Client: Which surface does the binder cover on this target, a UPF0033 domain-containing protein from Catenovulum?

The target sequence, possibly one domain of the protein: MRFSLDSTGQMCPMPLLNLKLLLKNCKTGDTIEQSITDKTSLKDIPAWLENKGHQVEIIEKSDGTYLIKSLIL

The starting design, an 87-residue minibinder: SILEEISQIILFLLVMFEDEEQEKYVRYLKEQFEELMKNKKDKGDLLKLAKELKKILEEIIHRVGGVDKEIAFRLLNKVENIIKILQ

Co-folded model of the target and the binder:
């Protein structure tokens, strides 16, 4: 499935904690698109996802928000 | 704010202790915090809660690595500051 998570305006560690809660409902092959504005989370979330073996892509939007796209493996 | 930071620490610990025996104790602390929020926020009761959260954070730092460990250190620093303020 595709999941969406809006974490814009949240500060570290809230975006990562909410991502972890969503991951409990995910299976291999699922994707998550998470929107963030917090720069600490921009570093922490990809690092955490990659350490867990997931693929991650970061897209910077023109409005200064970031979209973290992950493939759950 | 102190209250927001306490909420963040509690959520972090609930996530880290999911499906473990310690989750029950953290849920108990969450209930105590919610009671403090509903009633008169006694500085002494809030200090007791912060000290319990600090103790649990100190334990979990030794169990986790990577980003989780970095977050635990940041939260430990926050709770130490909360304790200073409330003392």
């Amino acid at each position: 499935m595709r999941f969406s998570l809006d974490s814009t305006g949240q500060m570290c560690p809230m975006p990562l904690l909410n991502l972890k809660l969503l991951l409990k409902n995910c299976k291999t092959g699922d994707t998550i698109e998470q929107s963030i504005t917090d720069k600490t989370s921009l570093k922490d979330i990809p690092a955490w996802l990659e350490n867990k073996g997931h693929q991650v892509e970061i897209i910077e939007k023109s409005d200064g928000t970031y979209l973290i796209k992950s493939l759950i493996l | 704010s102190i209250l927001e930071e306490i909420s963040q620490i509690i959520l972090f610990l609930l996530v880290m202790f999911e499906d473990e025996e310690q989750e029950k104790y953290v849920r108990y602390l969450k209930e105590q915090f919610e009671e403090l929020m509903k009633n008169k926020k006694d500085k002494g009761d809030l200090l007791k809660l912060a000290k319990e959260l600090k103790k649990i954070l100190e334990e979990i730092i030794h169990r986790v690595g990577g980003v989780d460990k970095e977050i635990a250190f940041r939260l430990l620093n926050k709770v130490e500051n909360i304790i200073k303020i409330l003392q």

Consultant: It covers a largely nonpolar patch formed by the target's P13, M14, L16, L17, L21, A47 and W48, along with the charged K20, K24 and D44. Binder helices 1 and 4 supply most of the contacts. All the structures and binding changes here are computed, and none is measured.

Client: What happens with V15E+I71V+R74Q? Binder V15 packs on target L17, K20 and L21, I71 rests on P13 and L16, and R74 forms a salt bridge with D44.

Consultant: Predicted binding is greatly reduced, and no reliable complex emerges. The variant puts a charge against leucines, shortens a packing side chain and removes an ion pair. Any of these could be responsible.

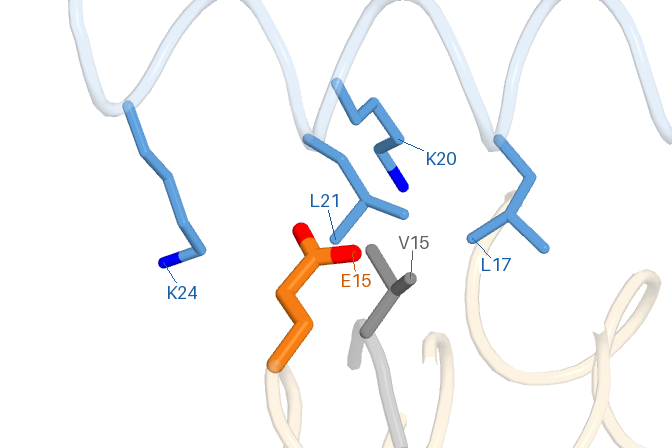
V15E near target L17, K20, L21 and K24, with the old side chain gray, the new one orange and target residues blue. Dashes in these pictures mark polar contacts in a single prediction; some don't hold up in repeat predictions, and the text doesn't count them.

Client: And D68E+L75R? In helix 4, D68 pairs with target K20 and hydrogen-bonds to W48, while L75 just grazes P13.

Consultant: The pair is expected to reduce affinity sharply, leaving the binder's position uncertain. Glutamate keeps the negative charge, so the bulky, charged arginine near target P13 may be the trouble, but neither mutation is tested alone.

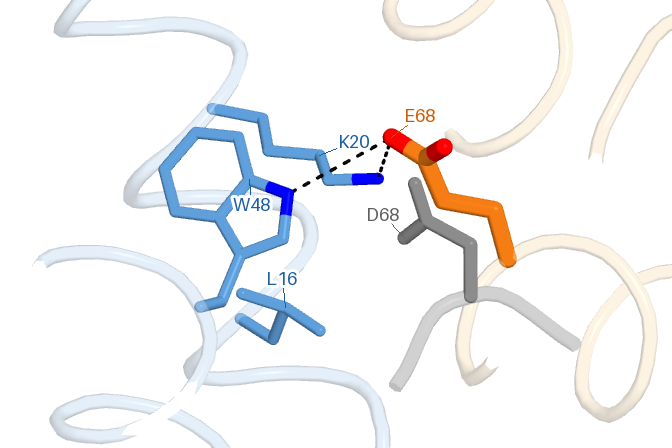
D68E with target L16, K20 and W48.

Client: How about Q8N+L57F? Q8 in helix 1 lies against target M14, and L57 in helix 3 has no lasting target contact.

Consultant: Predicted binding falls steeply, with no dependable binding mode. Asparagine offers less nonpolar surface to target M14, and phenylalanine might disturb the binder's own packing.

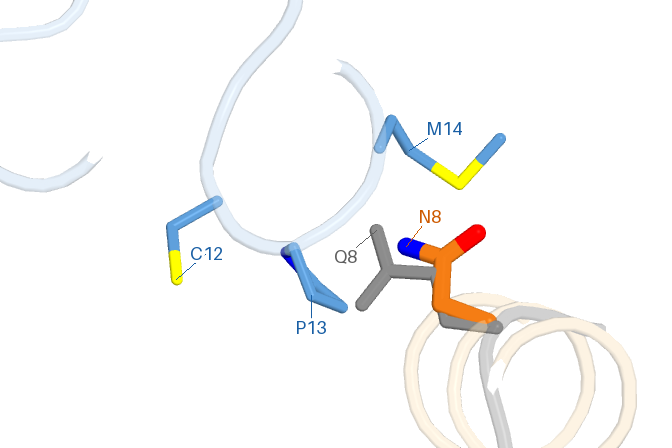
Q8N beside target C12, P13 and M14.

Client: What does V67K do? That helix 4 valine sits against target D44, A47 and W48.

Consultant: It is expected to reduce affinity greatly, and the binder has no clear placement. Although target D44 offers an opposite charge, a long, charged lysine probably fits poorly where a compact side chain meets A47 and W48.

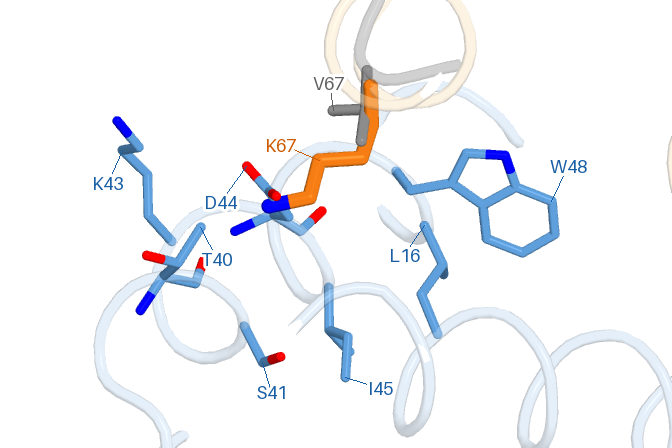
V67K, laid onto the earlier design's pose, with target L16, T40, S41, K43, D44, I45 and W48.

Client: What about L11M+K69R? L11 in helix 1 packs on target M14 and L17, while K69 in helix 4 makes no steady contact.

Consultant: Predicted binding is improved, and this becomes the reference. Binder M11 keeps both partners, and R69 still has none. Binder Q8 gains target P13, while V15 loses L21 and D68 loses its hydrogen bond to W48. Flexible methionine may fit the patch better, though arginine could also contribute.

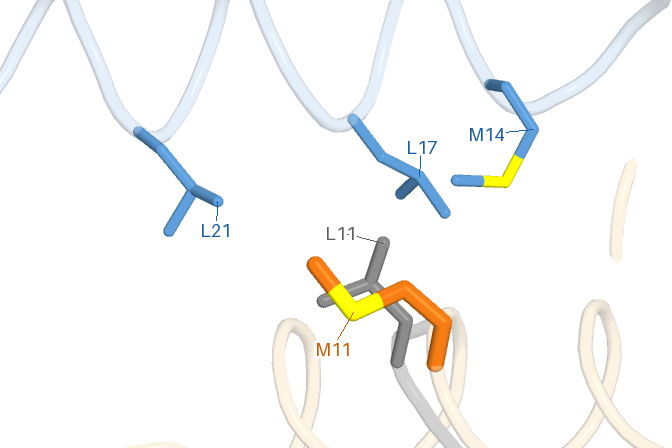
L11M with target M14, L17 and L21.

Client: Suppose we add E70L+R74P+K78R in helix 4. E70 lies near the like-charged target D44, R74 pairs with D44, and K78 brushes C12.

Consultant: Predicted binding is much reduced, and no convincing complex forms. Proline removes the salt bridge and tends to break helices, which could outweigh any relief from charge repulsion. The separate effects are unknown.

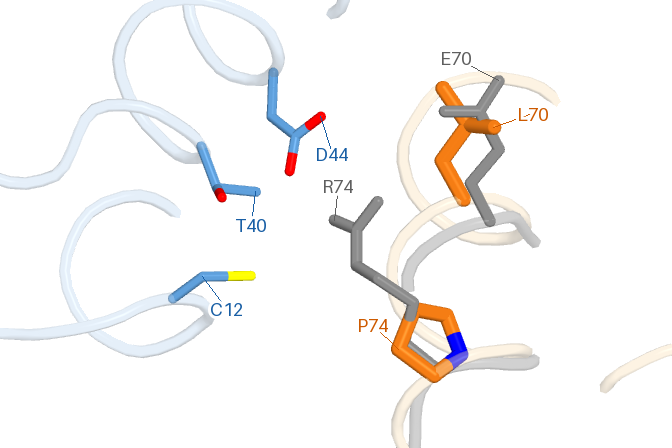
R74P and E70L, laid onto the earlier design's pose, with target C12, T40 and D44.

Client: And E18D? This loop glutamate forms a salt bridge with target K24.

Consultant: Predicted binding is essentially unchanged, so the reference stays. Aspartate keeps the salt bridge, and binder V15 regains target L21. The loop seems to accommodate either acid.

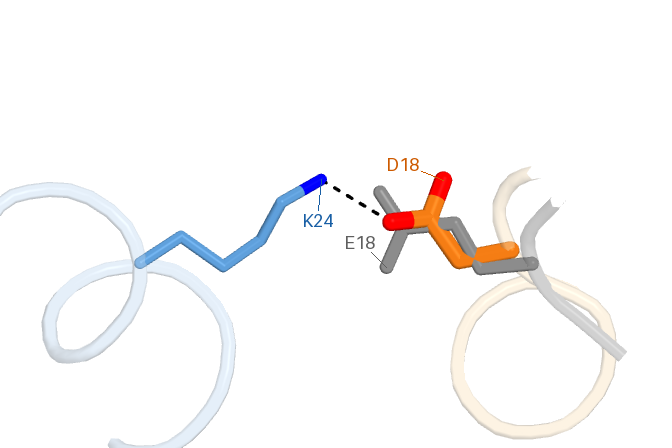
E18D and target K24.

Client: How does F12K fare? F12 in helix 1 rests on target L17.

Consultant: A large loss of affinity is expected, with no trustworthy arrangement of the two chains. Replacing an aromatic ring with a charged chain probably deprives target L17 of nonpolar cover.

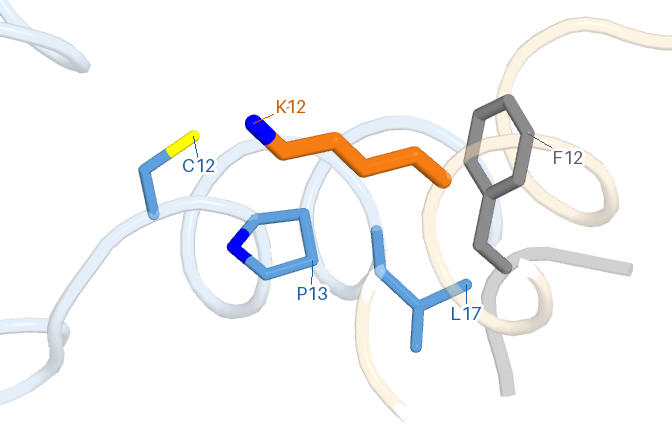
F12K near target C12, P13 and L17.

Client: What of Q8M+F12V+V67K? Binder Q8 now touches target P13 and M14, F12 meets L17, and V67 meets D44, A47 and W48.

Consultant: Predicted binding drops heavily, and the docking is unresolved. V67K alone has a similar effect and may be enough to explain it, so this says little about the other two mutations.

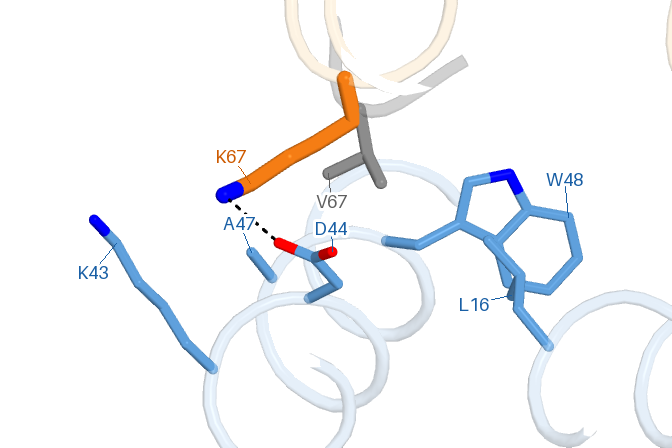
V67K with target L16, K43, D44, A47 and W48.

Client: And K78G, at the helix 4 lysine that only skims target C12?

Consultant: Predicted binding is reduced. Glycine has no steady target contact, although binder M11 and V15 both pick up target L21. The contacts hardly explain the decline. Glycine's flexibility may destabilize the helix.

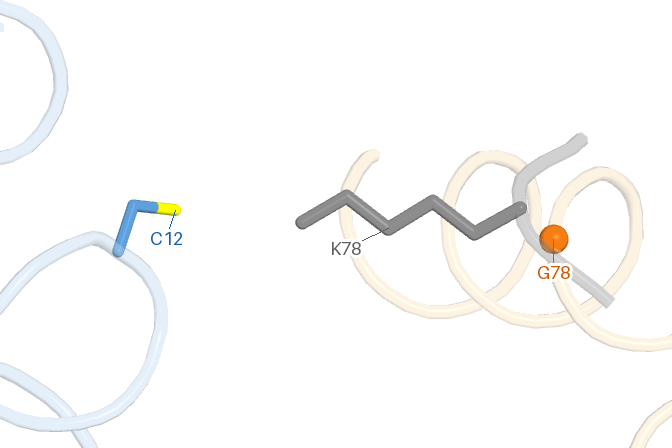
K78G beside target C12.

Client: What happens with F12L, again at the ring against target L17?

Consultant: It is expected to reduce affinity severely, and no pose is reliable. Leucine is nonpolar too, so that property alone appears insufficient. Position 12 probably needs the size or flat shape of phenylalanine.

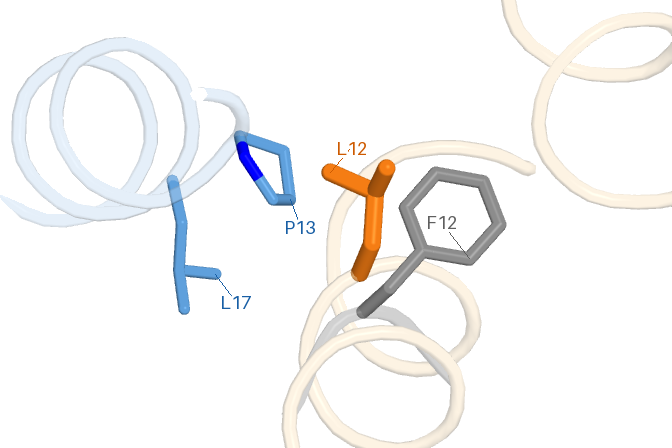
F12L with target P13 and L17.

Client: How about M11H+V15T+E18D? In the reference, M11 packs on target M14 and L17, V15 on L17, and E18 pairs with K24.

Consultant: Predicted binding is greatly reduced. Binder H11 keeps only target M14, and D18 loses K24. Binder T15 touches target L17, K20 and L21 and hydrogen-bonds to K20. Hydrogen bonds also appear from the binder's L14 backbone to target K24 and from binder D68 to W48, but binder V67 leaves A47 and W48. Since E18D alone is neutral, the more polar residues at 11 and 15 are the likelier cause. The new hydrogen bonds apparently cannot replace the lost packing.

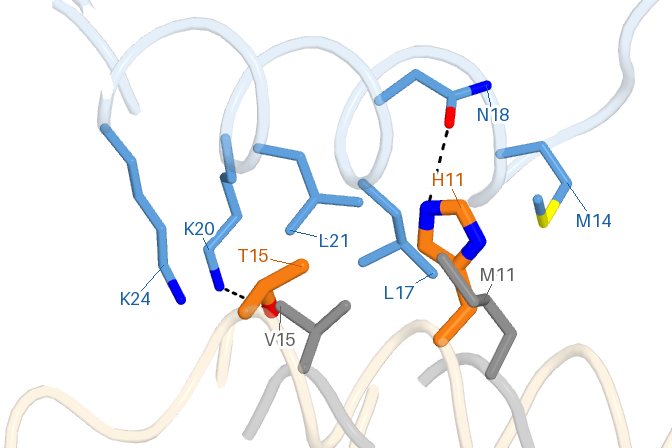
V15T and M11H with target M14, L17, N18, K20, L21 and K24.

Client: And V67I+I71A? Binder V67 contacts target D44, A47 and W48, and I71 contacts P13.

Consultant: Affinity is expected to fall a long way, with no well-defined complex. Isoleucine may crowd the site beside target W48, alanine may leave a gap over P13, or both.

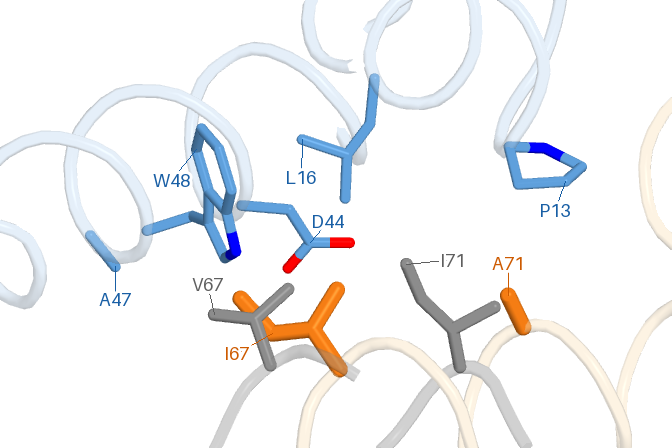
V67I and I71A with target P13, L16, D44, A47 and W48.

Client: What about E18Y+D68Y+I71V? The binder's two acids pair with target K24 and K20 respectively, and I71 lies on P13.

Consultant: Predicted binding is sharply reduced, and the binder finds no dependable position. Tyrosines cannot keep those salt bridges, and valine offers less packing surface. Each variant so far that shortens I71 fares poorly, but always alongside other mutations.

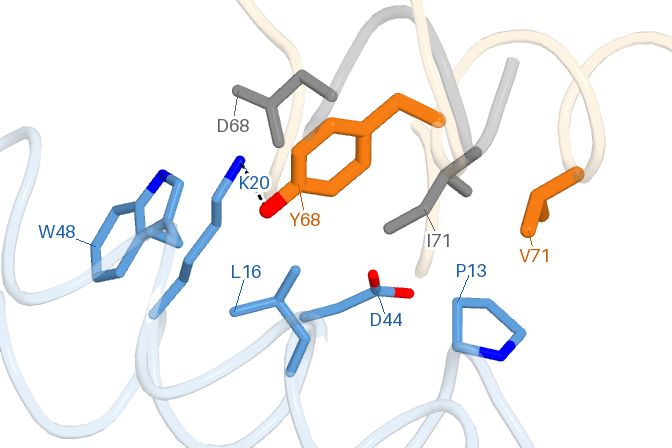
D68Y and I71V with target P13, L16, K20, D44 and W48.

Client: What does Q8V do? The glutamine packs on target P13 and M14.

Consultant: This mutation is expected to enhance affinity, and it joins L11M+K69R in the reference. Valine touches the same target residues. Its hydrocarbon side chain probably suits proline and methionine better than a polar amide does.

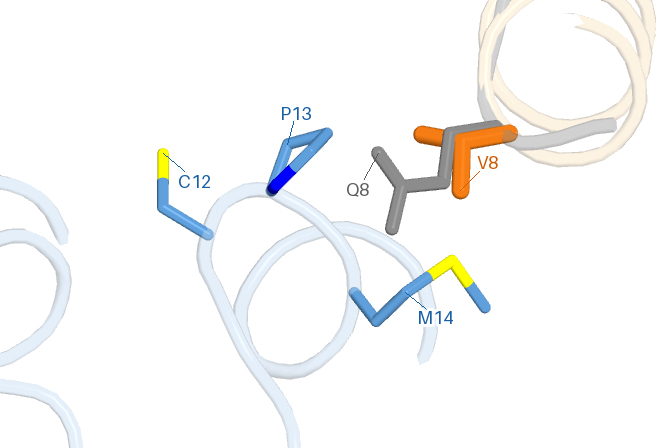
Q8V beside target C12, P13 and M14.

Client: How does F17S+D68E+L75Q fare? Binder D68 pairs with target K20, while the loop's F17 and helix 4's L75 have no steady contact.

Consultant: Predicted binding is improved, and all three mutations enter the reference. Binder E68 keeps target K20 and both hydrogen-bonds to and packs on W48. Binder Q75 reaches target P13, I71 regains L16, and S17 makes no lasting contact, while E18 loses its salt bridge to K24. Glutamate's extra reach may help, but the credit cannot be divided. D68E also appears in the earlier variant with L75R, so its effect may depend on the accompanying residues.

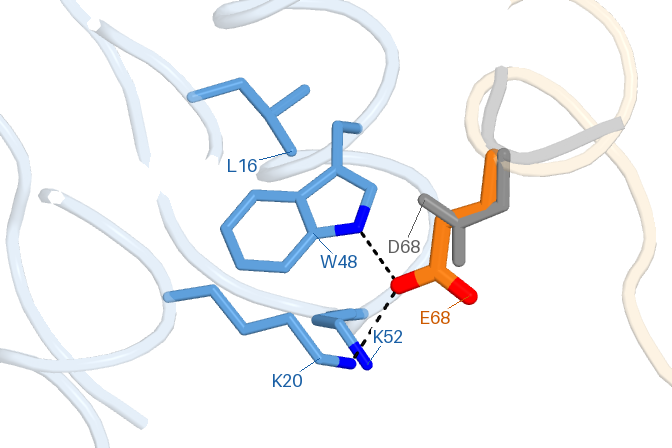
D68E with target L16, K20, W48 and K52.

Client: And I9R+Q32E? Neither I9 in helix 1 nor Q32 in helix 2 touches the target consistently.

Consultant: A large reduction in affinity is expected. R9 grazes target P13, and E32 stays out of contact. Binder F12 gains target P13, M16 gains L17, and the V15 backbone hydrogen-bonds to K20. However, binder V67 loses target D44 and W48, and E68 loses its salt bridge. The binder may shift in a way that favors helix 1 at the expense of helix 4.

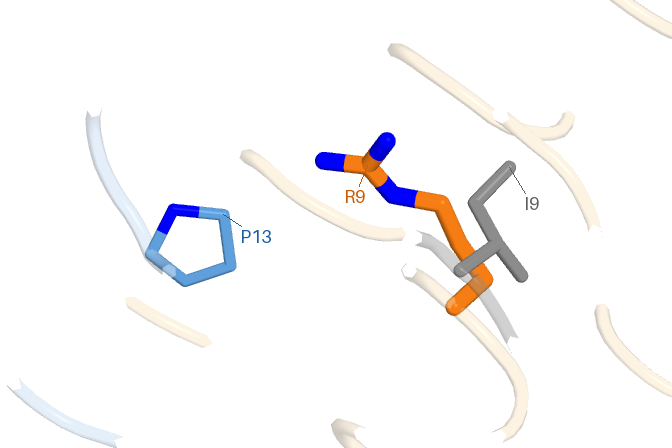
I9R near target P13.

Client: What about V8N+I9R? V8 packs on target P13 and M14, and I9 has no steady partner.

Consultant: Predicted binding is far weaker, with no credible bound arrangement. Asparagine returns a polar group to a nonpolar site, and arginine adds a charge next to it. Either could be responsible.

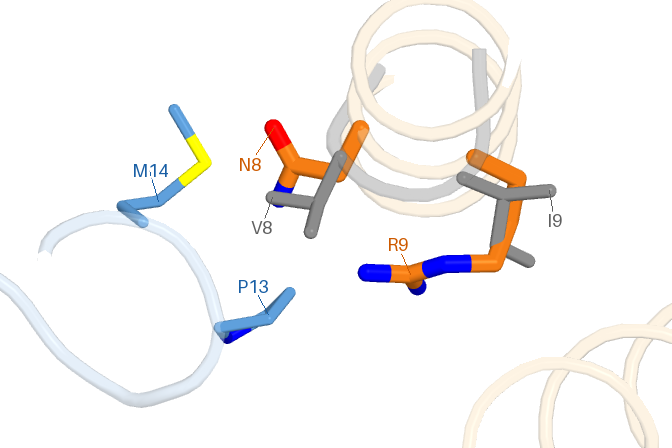
V8N and I9R with target P13 and M14.

Client: Which design comes out best overall?

Consultant: The one carrying Q8V+L11M+F17S+D68E+K69R+L75Q. Its predicted binding is greatly improved over the start, and its interface is modelled with confidence.

Its sequence is SILEEISVIIMFLLVMSEDEEQEKYVRYLKEQFEELMKNKKDKGDLLKLAKELKKILEEIIHRVGGVEREIAFRQLNKVENIIKILQ

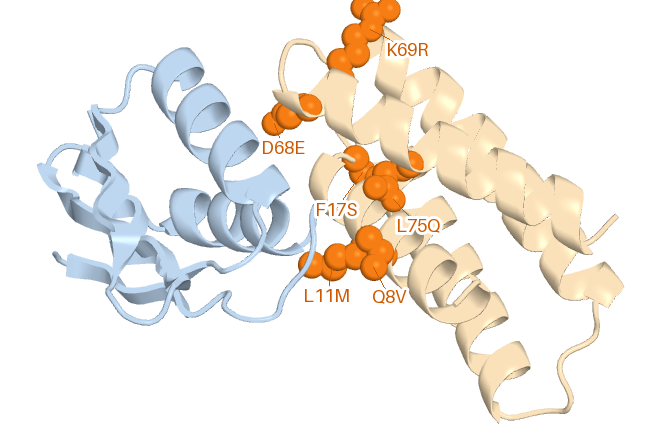
The whole final complex, with the target pale blue, the binder pale orange and side chains that differ from the start as orange spheres.

Client: So what does this target want from a binder?

Consultant: The predictions favor nonpolar side chains from helix 1 over the target's P13, M14, L17 and L21. That means valine at binder position 8, methionine at 11, phenylalanine at 12 and valine at 15, with binder M16 against target K20. Single mutations directly support V8 and F12.

On helix 4, they favor a compact V67 against target A47 and W48, and I71 over P13 and L16. Around that packing, binder E68 meets target K20 and W48, R74 pairs with D44, and Q75 rests on P13, though the evidence for I71 and these three comes from combined mutations. The salt bridge to target K24 appears dispensable.

The predictions argue against lysine at binder position 12 or 67, leucine at 12 and glycine at 78. Less certainly, they disfavor asparagine at 8, arginine at 9 or 75, polar residues at 11 and 15, a shorter side chain at 71 and proline within helix 4.